# Nanobody variants against a Sel1 repeat family protein

The target is a Sel1 repeat family protein from Alphaproteobacteria, possibly a single domain of it.

Target sequence: MGERIDTFVNDCQTKAEKGVAESQYDRGLLYSIGKGVPRDYVAAHKWFNLAAMCGMPEARDLRAELAGQMTKEDVAEAVRQARAWLATDLVCPVESGPSPELGLAHF

Starting nanobody, numbered sequentially along the chain: EVQLVESGGGLVQPGGSLRLSCVGSGRVSRYKAMGWYRQAPGQEPEFLARITPLENTKYADSVKGRFTISRDLAKSTVYLQMDYLKPEDTAVYYCNAIRFRNGAQAWGQGTQVTVSS

Predicted starting complex, target first:
């Protein structure tokens, strides 16, 4: 039991830091529930925000649900953390698609 | 395309327990909700339980306290634990998933549960 969840959590964290949107979504779920990691709504909101930017629009619905259970200060902190992550790490792969106004990375 | 496969049905005596499993071909956490329904011959389908990605649950009054829905993110599986089974619980049990956005539903093929002496 513990070894399987630890492997899942570890793999999820590695891929999420590399910009894999599905793993960012799963990381948000792990923090929301507190499974394999301590529950942390700030971290969860951050990772759902990043997942939505990187191709998992379903994460917007979960981010909104969490925000309804958070203080305004915690939501602001989660947004700051997402922005900081984008500023220092590789973001999702650039798609052949719409305009740069979407705020996606210009690598 | 999503396929859902139920398992764990069978014959059980009154008062017994069964655990149903539902395995999806895709990630179960990508659905707005997953849940369980049942249908006995000649009856309308009955909602039993649902679970969301954040693990919020809802139960039909007829099964509260006896049935528990849960899931395992690592296995992409949703479960229905059924305790204190009664003959009235005899039915085909179906797993169901509701997509985000358009609310489209996917259904499994069903698994028979029979509660009889």
């Amino acid at each position: 039991m513990g070894e399987r969840i630890d492997t899942f959590v570890n793999d999820c964290q590695t891929k999420a830091e590399k910009g894999v949107a599905e793993s960012q979504y799963d990381r948000g779920l792990l923090y929301s529930i507190g499974k394999g990691v301590p529950r942390d709504y700030v971290a969860a909101h951050k990772w759902f925000n990043l997942a939505a930017m990187c191709g998992m629009p379903e994460a917007r619905d979960l981010r909104a649900e969490l925000a309804g259970q958070m203080t305004k200060e915690d939501v602001a902190e989660a947004v700051r953390q997402a922005r900081a992550w984008l500023a220092t790490d590789l973001v999702c792969p650039v798609e052949s698609g719409p305009s740069p106004e979407l705020g996606l990375a210009h690598f | 395309e999503v396929q859902l496969v139920e398992s764990g049905g069978g014959l059980v005596q009154p008062g017994g327990s069964l655990r149903l499993s539902c395995v999806g071909s895709g990630r179960v956490s990508r659905y707005k909700a997953m849940g369980w329904y049942r249908q006995a011959p000649g009856q309308e389908p009955e909602f039993l339980a649902r679970i969301t990605p954040l693990e919020n649950t809802k139960y039909a009054d007829s099964v509260k306290g006896r049935f528990t829905i849960s899931r395992d993110l690592a296995k992409s599986t949703v479960y229905l634990q059924m305790d204190y089974l009664k003959p009235e619980d005899t039915a085909v049990y179906y797993c169901n998933a509701i997509r985000f956005r358009n609310g489209a539903q996917a259904w499994g093929q069903g698994t028979q549960v029979t509660v009889s002496s």

All structures here were computed, so every effect on binding is a prediction rather than a measurement.

## 1. Leu54 to Ile

Carrying Leu54 to Ile in CDR2, the binder was predicted to interact with the target more strongly than the starting design did. Leucine had packed against target Phe48, Glu65 and Leu66, and isoleucine kept these while also reaching Ser32 and Leu62. Branching nearer the backbone may have suited this largely nonpolar helical surface. Elsewhere, binder Thr52 gained a hydrogen bond to target Glu65, and binder Arg30 switched its salt bridge from target Glu22 to Asp26. This variant became the current lead.

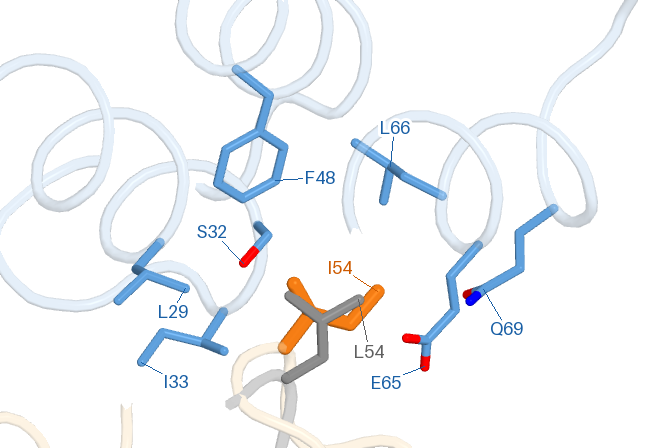
Leu54 to Ile near target Ser32, Phe48, Glu65 and Leu66, with the old side chain in gray, the new one in orange and target residues in blue. Here and below, any dashes link polar atoms that lie close in one sampled model; the discussion ignores those that don't recur across predictions.

## 2. Ile54 to Thr

The Ile54 to Thr variant's predicted affinity sank below that of the current lead. Threonine only grazed target Leu29, Ser32, Ile33 and Glu65, and the packing on Phe48, Leu62 and Leu66 disappeared. It branches like isoleucine but is shorter and polar, which suggested that the site also needed nonpolar bulk. Ile54 stayed.

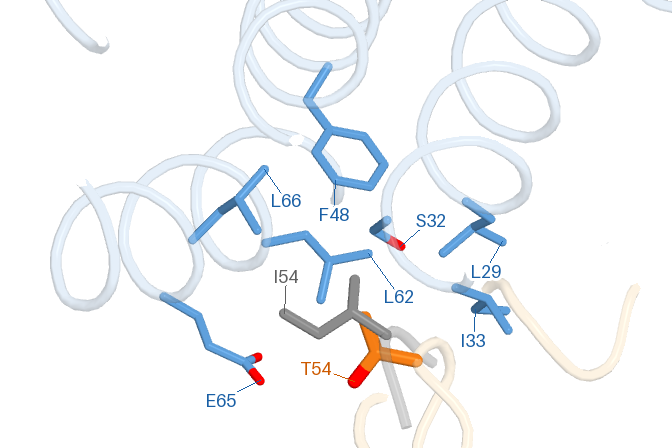
Ile54 to Thr among target Leu29, Ser32, Ile33, Phe48 and Glu65.

## 3. Arg30 to Asn

For the Arg30 to Asn variant in CDR1, computed affinity fell relative to the current lead. Arginine had lain against target Tyr25 and Met56 and formed a salt bridge with Asp26. The short, neutral asparagine held no lasting contact, probably lacking both the reach and the charge. A new salt bridge from binder Arg101 to target Glu58 did not make up the loss.

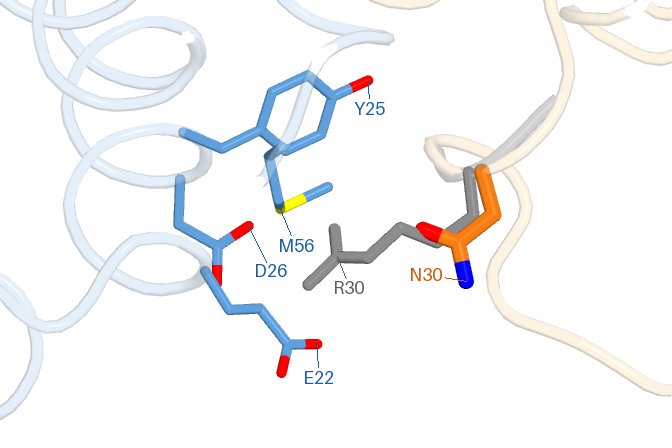
Arg30 to Asn beside target Glu22, Tyr25, Asp26 and Met56.

## 4. Ser29 to Tyr

With Ser29 to Tyr in CDR1, the modeled interaction was weaker than that of the current lead. Tyrosine hydrogen-bonded to target Asp26 and packed on Asp26 and Leu29, but serine's backbone hydrogen bond to target Tyr25 was gone. Accommodating the large ring may have cost the loop a bond worth more than the added contacts.

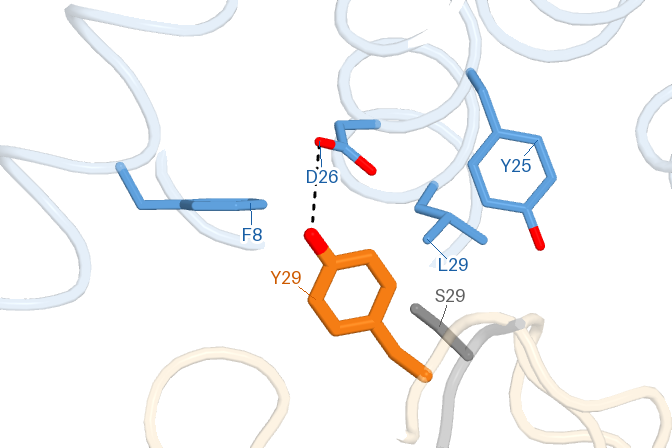
Ser29 to Tyr with target Phe8, Tyr25, Asp26 and Leu29.

## 5. Pro53 to Ile

Pro53 to Ile in CDR2 sent the expected affinity far below the current lead's. Proline had rested on target Leu62, whereas the isoleucine variant could not be placed reliably on the target, leaving no contacts to compare. Proline restricts the backbone, so it may have held the loop in a shape that presented the neighboring binder residues, Thr52 and Ile54.

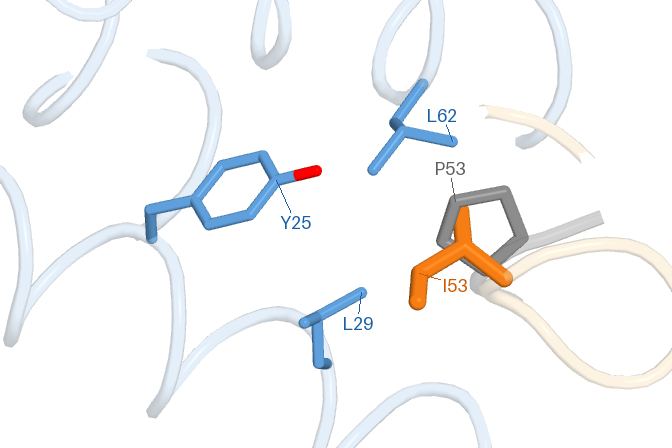
Pro53 to Ile near target Tyr25, Leu29 and Leu62.

## 6. Lys32 to Arg

For the Lys32 to Arg variant in CDR1, predicted affinity rose relative to the current lead. Lysine had only brushed target Asp61, while arginine packed against it and formed a salt bridge with target Glu65. The charge was unchanged, so arginine's longer reach and broad guanidinium group were the likely advantage on this acidic stretch of helix. The variant, carrying Ile54 and Arg32, became the current lead.

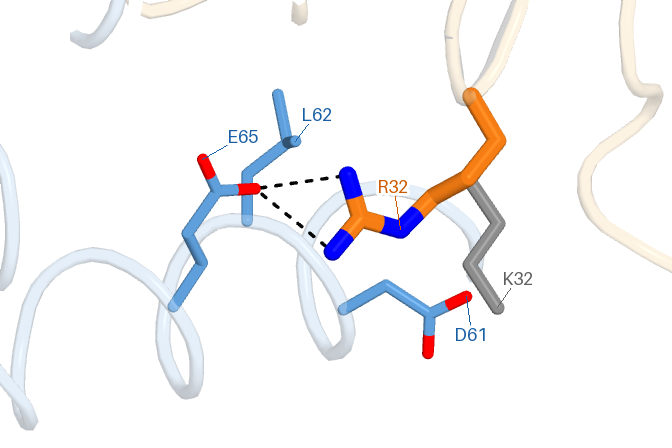
Lys32 to Arg beside target Asp61, Leu62 and Glu65.

## 7. Phe100 to Tyr

Carrying Phe100 to Tyr in CDR3, the binder formed a much weaker predicted interaction than the current lead. Phenylalanine had packed on target Glu58, Asp61 and Leu62. Tyrosine stayed on the acidic residues and hydrogen-bonded to target Tyr25, but left Leu62. The added hydroxyl may have forced the ring into a poorer position, though the contact changes alone hardly explained so large a drop.

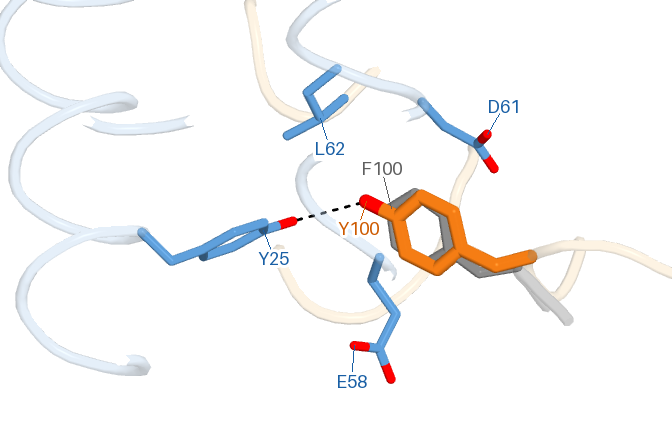
Phe100 to Tyr with target Tyr25, Glu58, Asp61 and Leu62.

## 8. Phe100 to Glu

The Phe100 to Glu variant's computed affinity dropped far below the current lead's. Glutamate kept none of the ring's packing, and its negative charge was probably repelled by target Glu58 and Asp61. The changes spread to CDR1, where binder Arg32 lost its salt bridge to target Glu65 and binder Arg30 left target Tyr25 and Asp26 for Glu58.

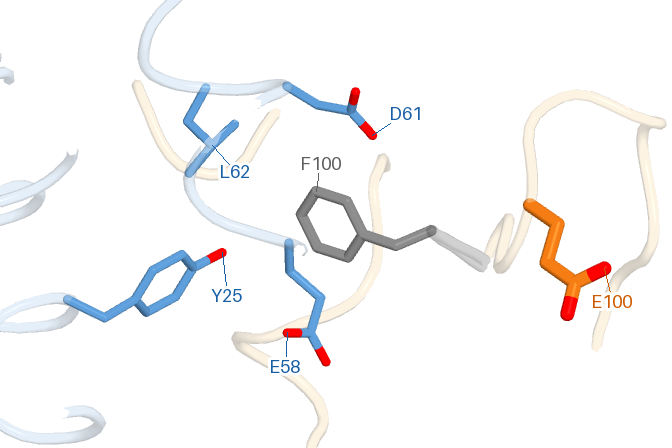
Phe100 to Glu near target Tyr25, Glu58, Asp61 and Leu62.

## 9. Arg27 to Tyr

For the Arg27 to Tyr variant in CDR1, predicted affinity stayed about level with the current lead. Arginine's salt bridge to target Asp26 vanished, and tyrosine found no stable partner. The bridge apparently contributed little, perhaps because binder Arg30 also paired with Asp26. With no gain from the edit, Arg27 was retained.

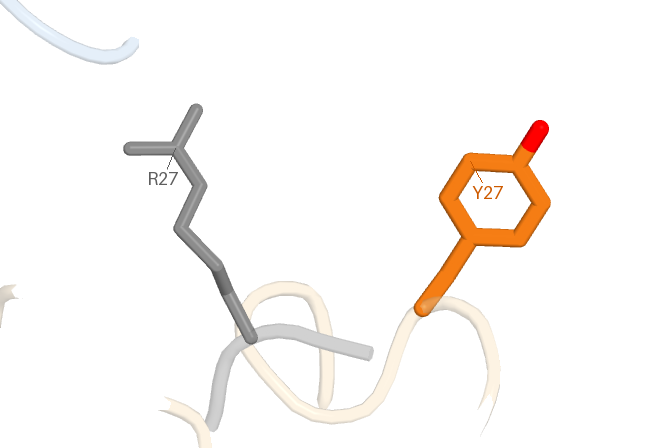
Arg27 to Tyr, with the old binder laid onto the new pose and no target residue close enough to be drawn.

## 10. Ile54 to Leu

With Ile54 to Leu, which restored the starting residue alongside Arg32, the modeled interaction was weaker than the current lead's. Leucine touched target Phe48 and Glu65 but gave up Ser32 and Leu66. Binder Arg32 and Thr52 also lost their hold on target Glu65. Since leucine and isoleucine are the same size, shape seemed to matter, both for local packing and for seating the polar residues nearby.

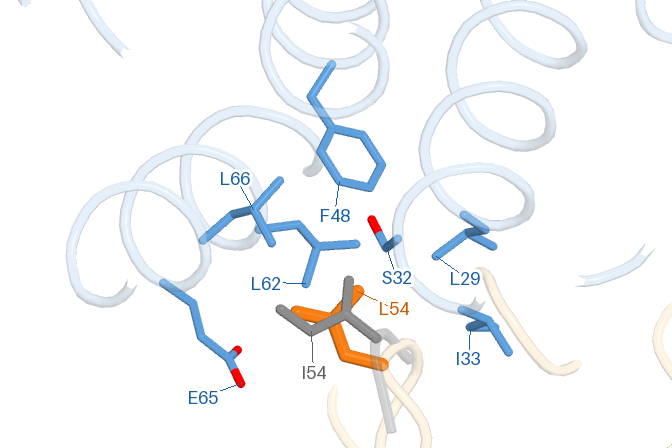
Ile54 to Leu among target Ser32, Phe48, Glu65 and Leu66.

## 11. Arg32 to Tyr

The Arg32 to Tyr variant's expected affinity sank far below that of the current lead. Arginine had packed on target Asp61 and paired with Glu65, but with tyrosine no trustworthy bound arrangement emerged. A rigid, neutral ring cannot form a salt bridge and may have fitted poorly where a flexible, positive chain had been.

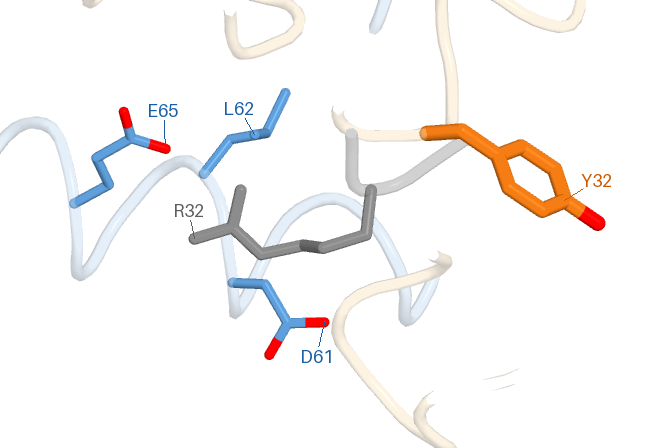
Arg32 to Tyr beside target Asp61, Leu62 and Glu65.

## 12. Thr52 to Asp

For the Thr52 to Asp variant in CDR2, computed affinity fell steeply relative to the current lead. Threonine had packed against target Glu65 and hydrogen-bonded to it. The variant's position on the target was too uncertain to read contacts from. A plausible cause was that aspartate replaced a hydrogen-bond donor with a negative charge next to the target's own carboxylate.

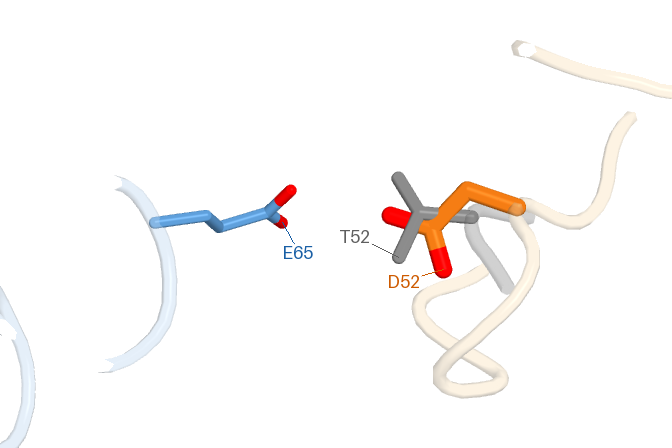
Thr52 to Asp next to target Glu65.

## 13. Ile98 to Glu

Carrying Ile98 to Glu in CDR3, the binder was predicted to interact more strongly than the current lead. Neither residue kept a consistent contact with the target, so the contacts did not explain the gain. An indirect effect on the binder's own loops was possible but was not shown. Glu98 joined Ile54 and Arg32 in the current lead.

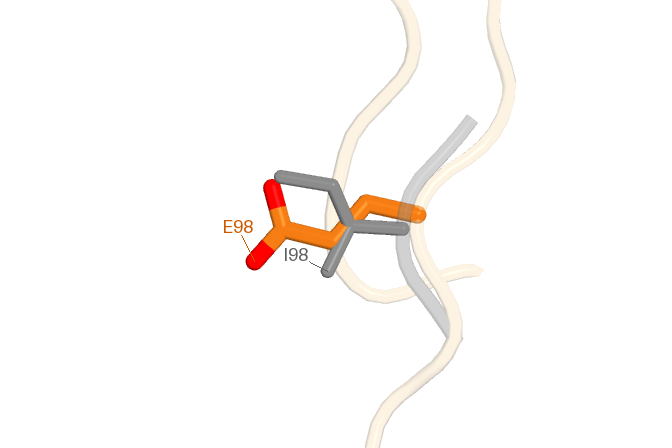
Ile98 to Glu, with no target residue near enough to be drawn.

## 14. Phe100 to Leu

The Phe100 to Leu variant's predicted affinity lay far below the current lead's. Leucine still packed on target Asp61 and Leu62 but lost Glu58, and the binder shifted on the target. The backbone hydrogen bond to target Tyr25 passed from binder Ser29 to Arg30, and binder Arg32 lost its salt bridge to target Glu65. Nonpolar character alone appeared insufficient, suggesting a role for the flat ring.

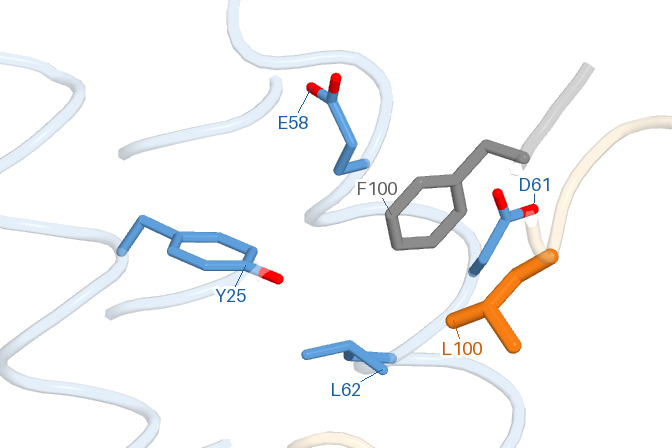
Phe100 to Leu with target Tyr25, Glu58, Asp61 and Leu62.

## 15. Ile54 to Leu with Glu98 present

For Ile54 to Leu, now made alongside Glu98, modeled affinity fell relative to the current lead. Leucine again packed only on target Phe48 and Glu65, losing Ser32, Leu62 and Leu66. Binder Arg32 lost its salt bridge to target Glu65, and binder Arg30 moved from target Tyr25 and Asp26 to Glu58. The preference for isoleucine thus held in every background tried.

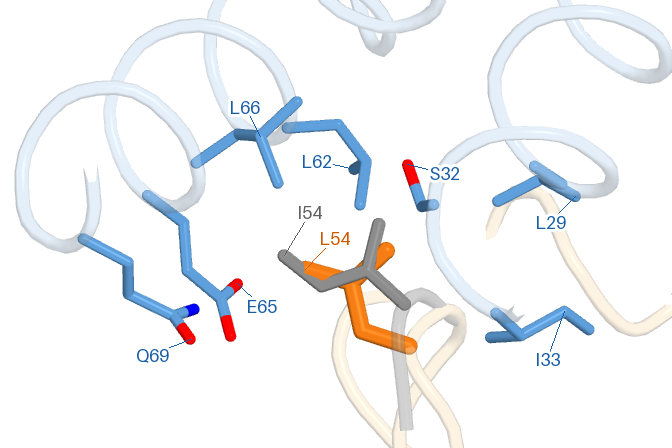
Ile54 to Leu near target Ser32, Leu62, Glu65 and Leu66.

## 16. Phe100 to His

With Phe100 to His, the binder's predicted interaction roughly matched that of the current lead. Histidine packed on target Glu58 and Asp61 and hydrogen-bonded to Asp61, while binder Arg30 gained a salt bridge to target Glu22. It lacked the Leu62 contact that leucine had kept, so that contact could not be the deciding factor. A flat ring no longer than phenylalanine's seemed to fit best. Phe100 remained in place.

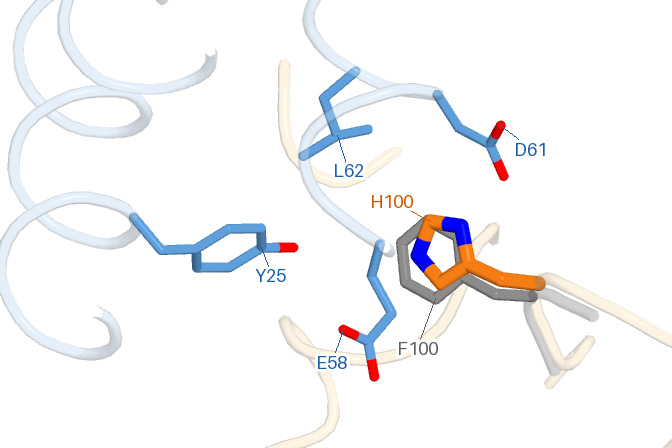
Phe100 to His beside target Tyr25, Glu58, Asp61 and Leu62.

## 17. Phe100 to Ala

The Phe100 to Ala variant's expected affinity sank far below the current lead's. Alanine only skimmed target Asp61, and binder Arg32 lost its salt bridge to target Glu65. New salt bridges from binder Arg27 and Arg30 to target Glu22 did not compensate. A methyl group was presumably too small to cover the surface the ring had occupied.

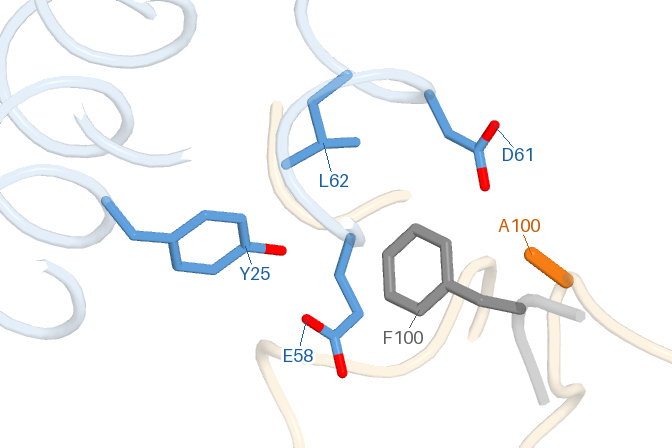
Phe100 to Ala near target Tyr25, Glu58, Asp61 and Leu62.

## 18. Asn56 to Glu

For the Asn56 to Glu variant in CDR2, computed affinity fell sharply relative to the current lead. Asparagine had hydrogen-bonded to target Glu65 and Gln69, whereas glutamate merely grazed Gln69. Binder Thr52 also lost its hydrogen bond to target Glu65. As at position 52, replacing a donor with an acid probably set up repulsion with that glutamate.

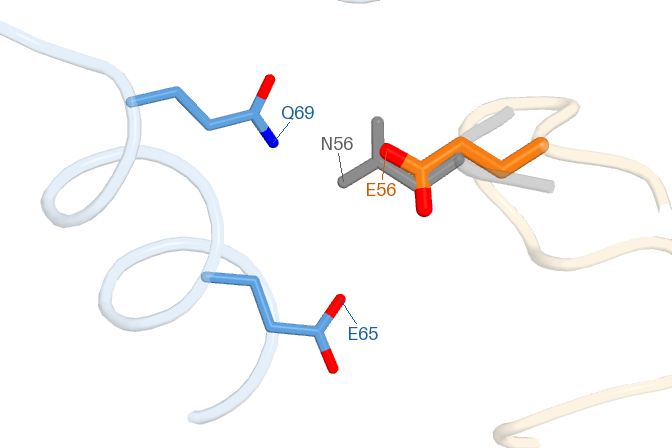
Asn56 to Glu with target Glu65 and Gln69.

## 19. Ser29 to Thr

Carrying Ser29 to Thr, the binder formed a predicted interaction about equal to the current lead's. Unlike tyrosine, threonine preserved the backbone hydrogen bond to target Tyr25. It also packed on target Leu29, with no clear benefit. A small side chain appeared to be enough here, and Ser29 was kept.

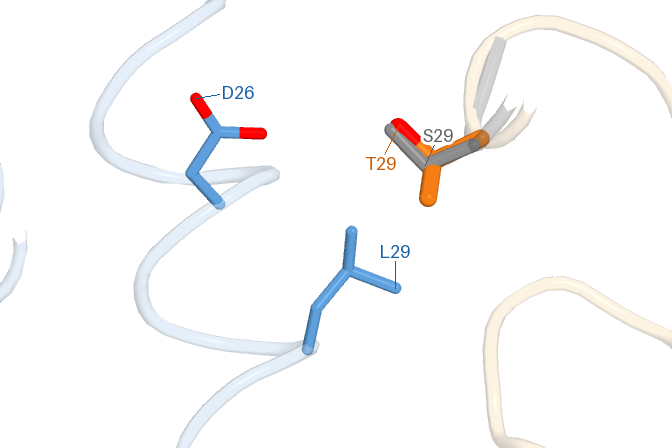
Ser29 to Thr beside target Asp26 and Leu29.

## The final design and what the target favors

The best design overall was variant 13, which combined Lys32 to Arg, Leu54 to Ile and Ile98 to Glu. It was predicted to bind far better than the starting design, with a confidently modeled interface.

Final sequence: EVQLVESGGGLVQPGGSLRLSCVGSGRVSRYRAMGWYRQAPGQEPEFLARITPIENTKYADSVKGRFTISRDLAKSTVYLQMDYLKPEDTAVYYCNAERFRNGAQAWGQGTQVTVSS

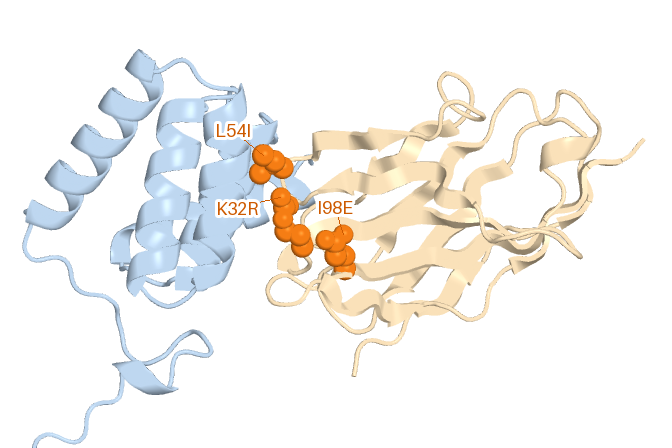
The whole final complex, with the target in pale blue, the binder in pale orange and the side chains that differ from the start as orange spheres.

The predictions favored a binder that paired well-shaped packing with positive charges and hydrogen-bond donors facing the target's acidic helices. Binder position 54 did best with isoleucine against target Ser32, Phe48, Leu62, Glu65 and Leu66, supported by proline at 53. Position 100 needed a compact flat ring, phenylalanine or histidine, over target Glu58 and Asp61. Target Glu65 was the polar hub, best met by binder Arg32, Thr52 and Asn56.

Around target Tyr25 and Asp26, the models preferred arginine at binder position 30 and serine or threonine at 29, while position 27 tolerated losing its charge. Binder Glu98 was favored for reasons the contacts did not reveal. Framework Leu73 and Ala74 packed near target Phe8 but were never varied.

The predictions argued against acids at binder positions 52, 56 and 100, tyrosine at 29, 32 and 100, leucine or alanine at 100, and leucine or threonine at 54. They also disfavored giving up Pro53 for isoleucine or Arg30 for asparagine.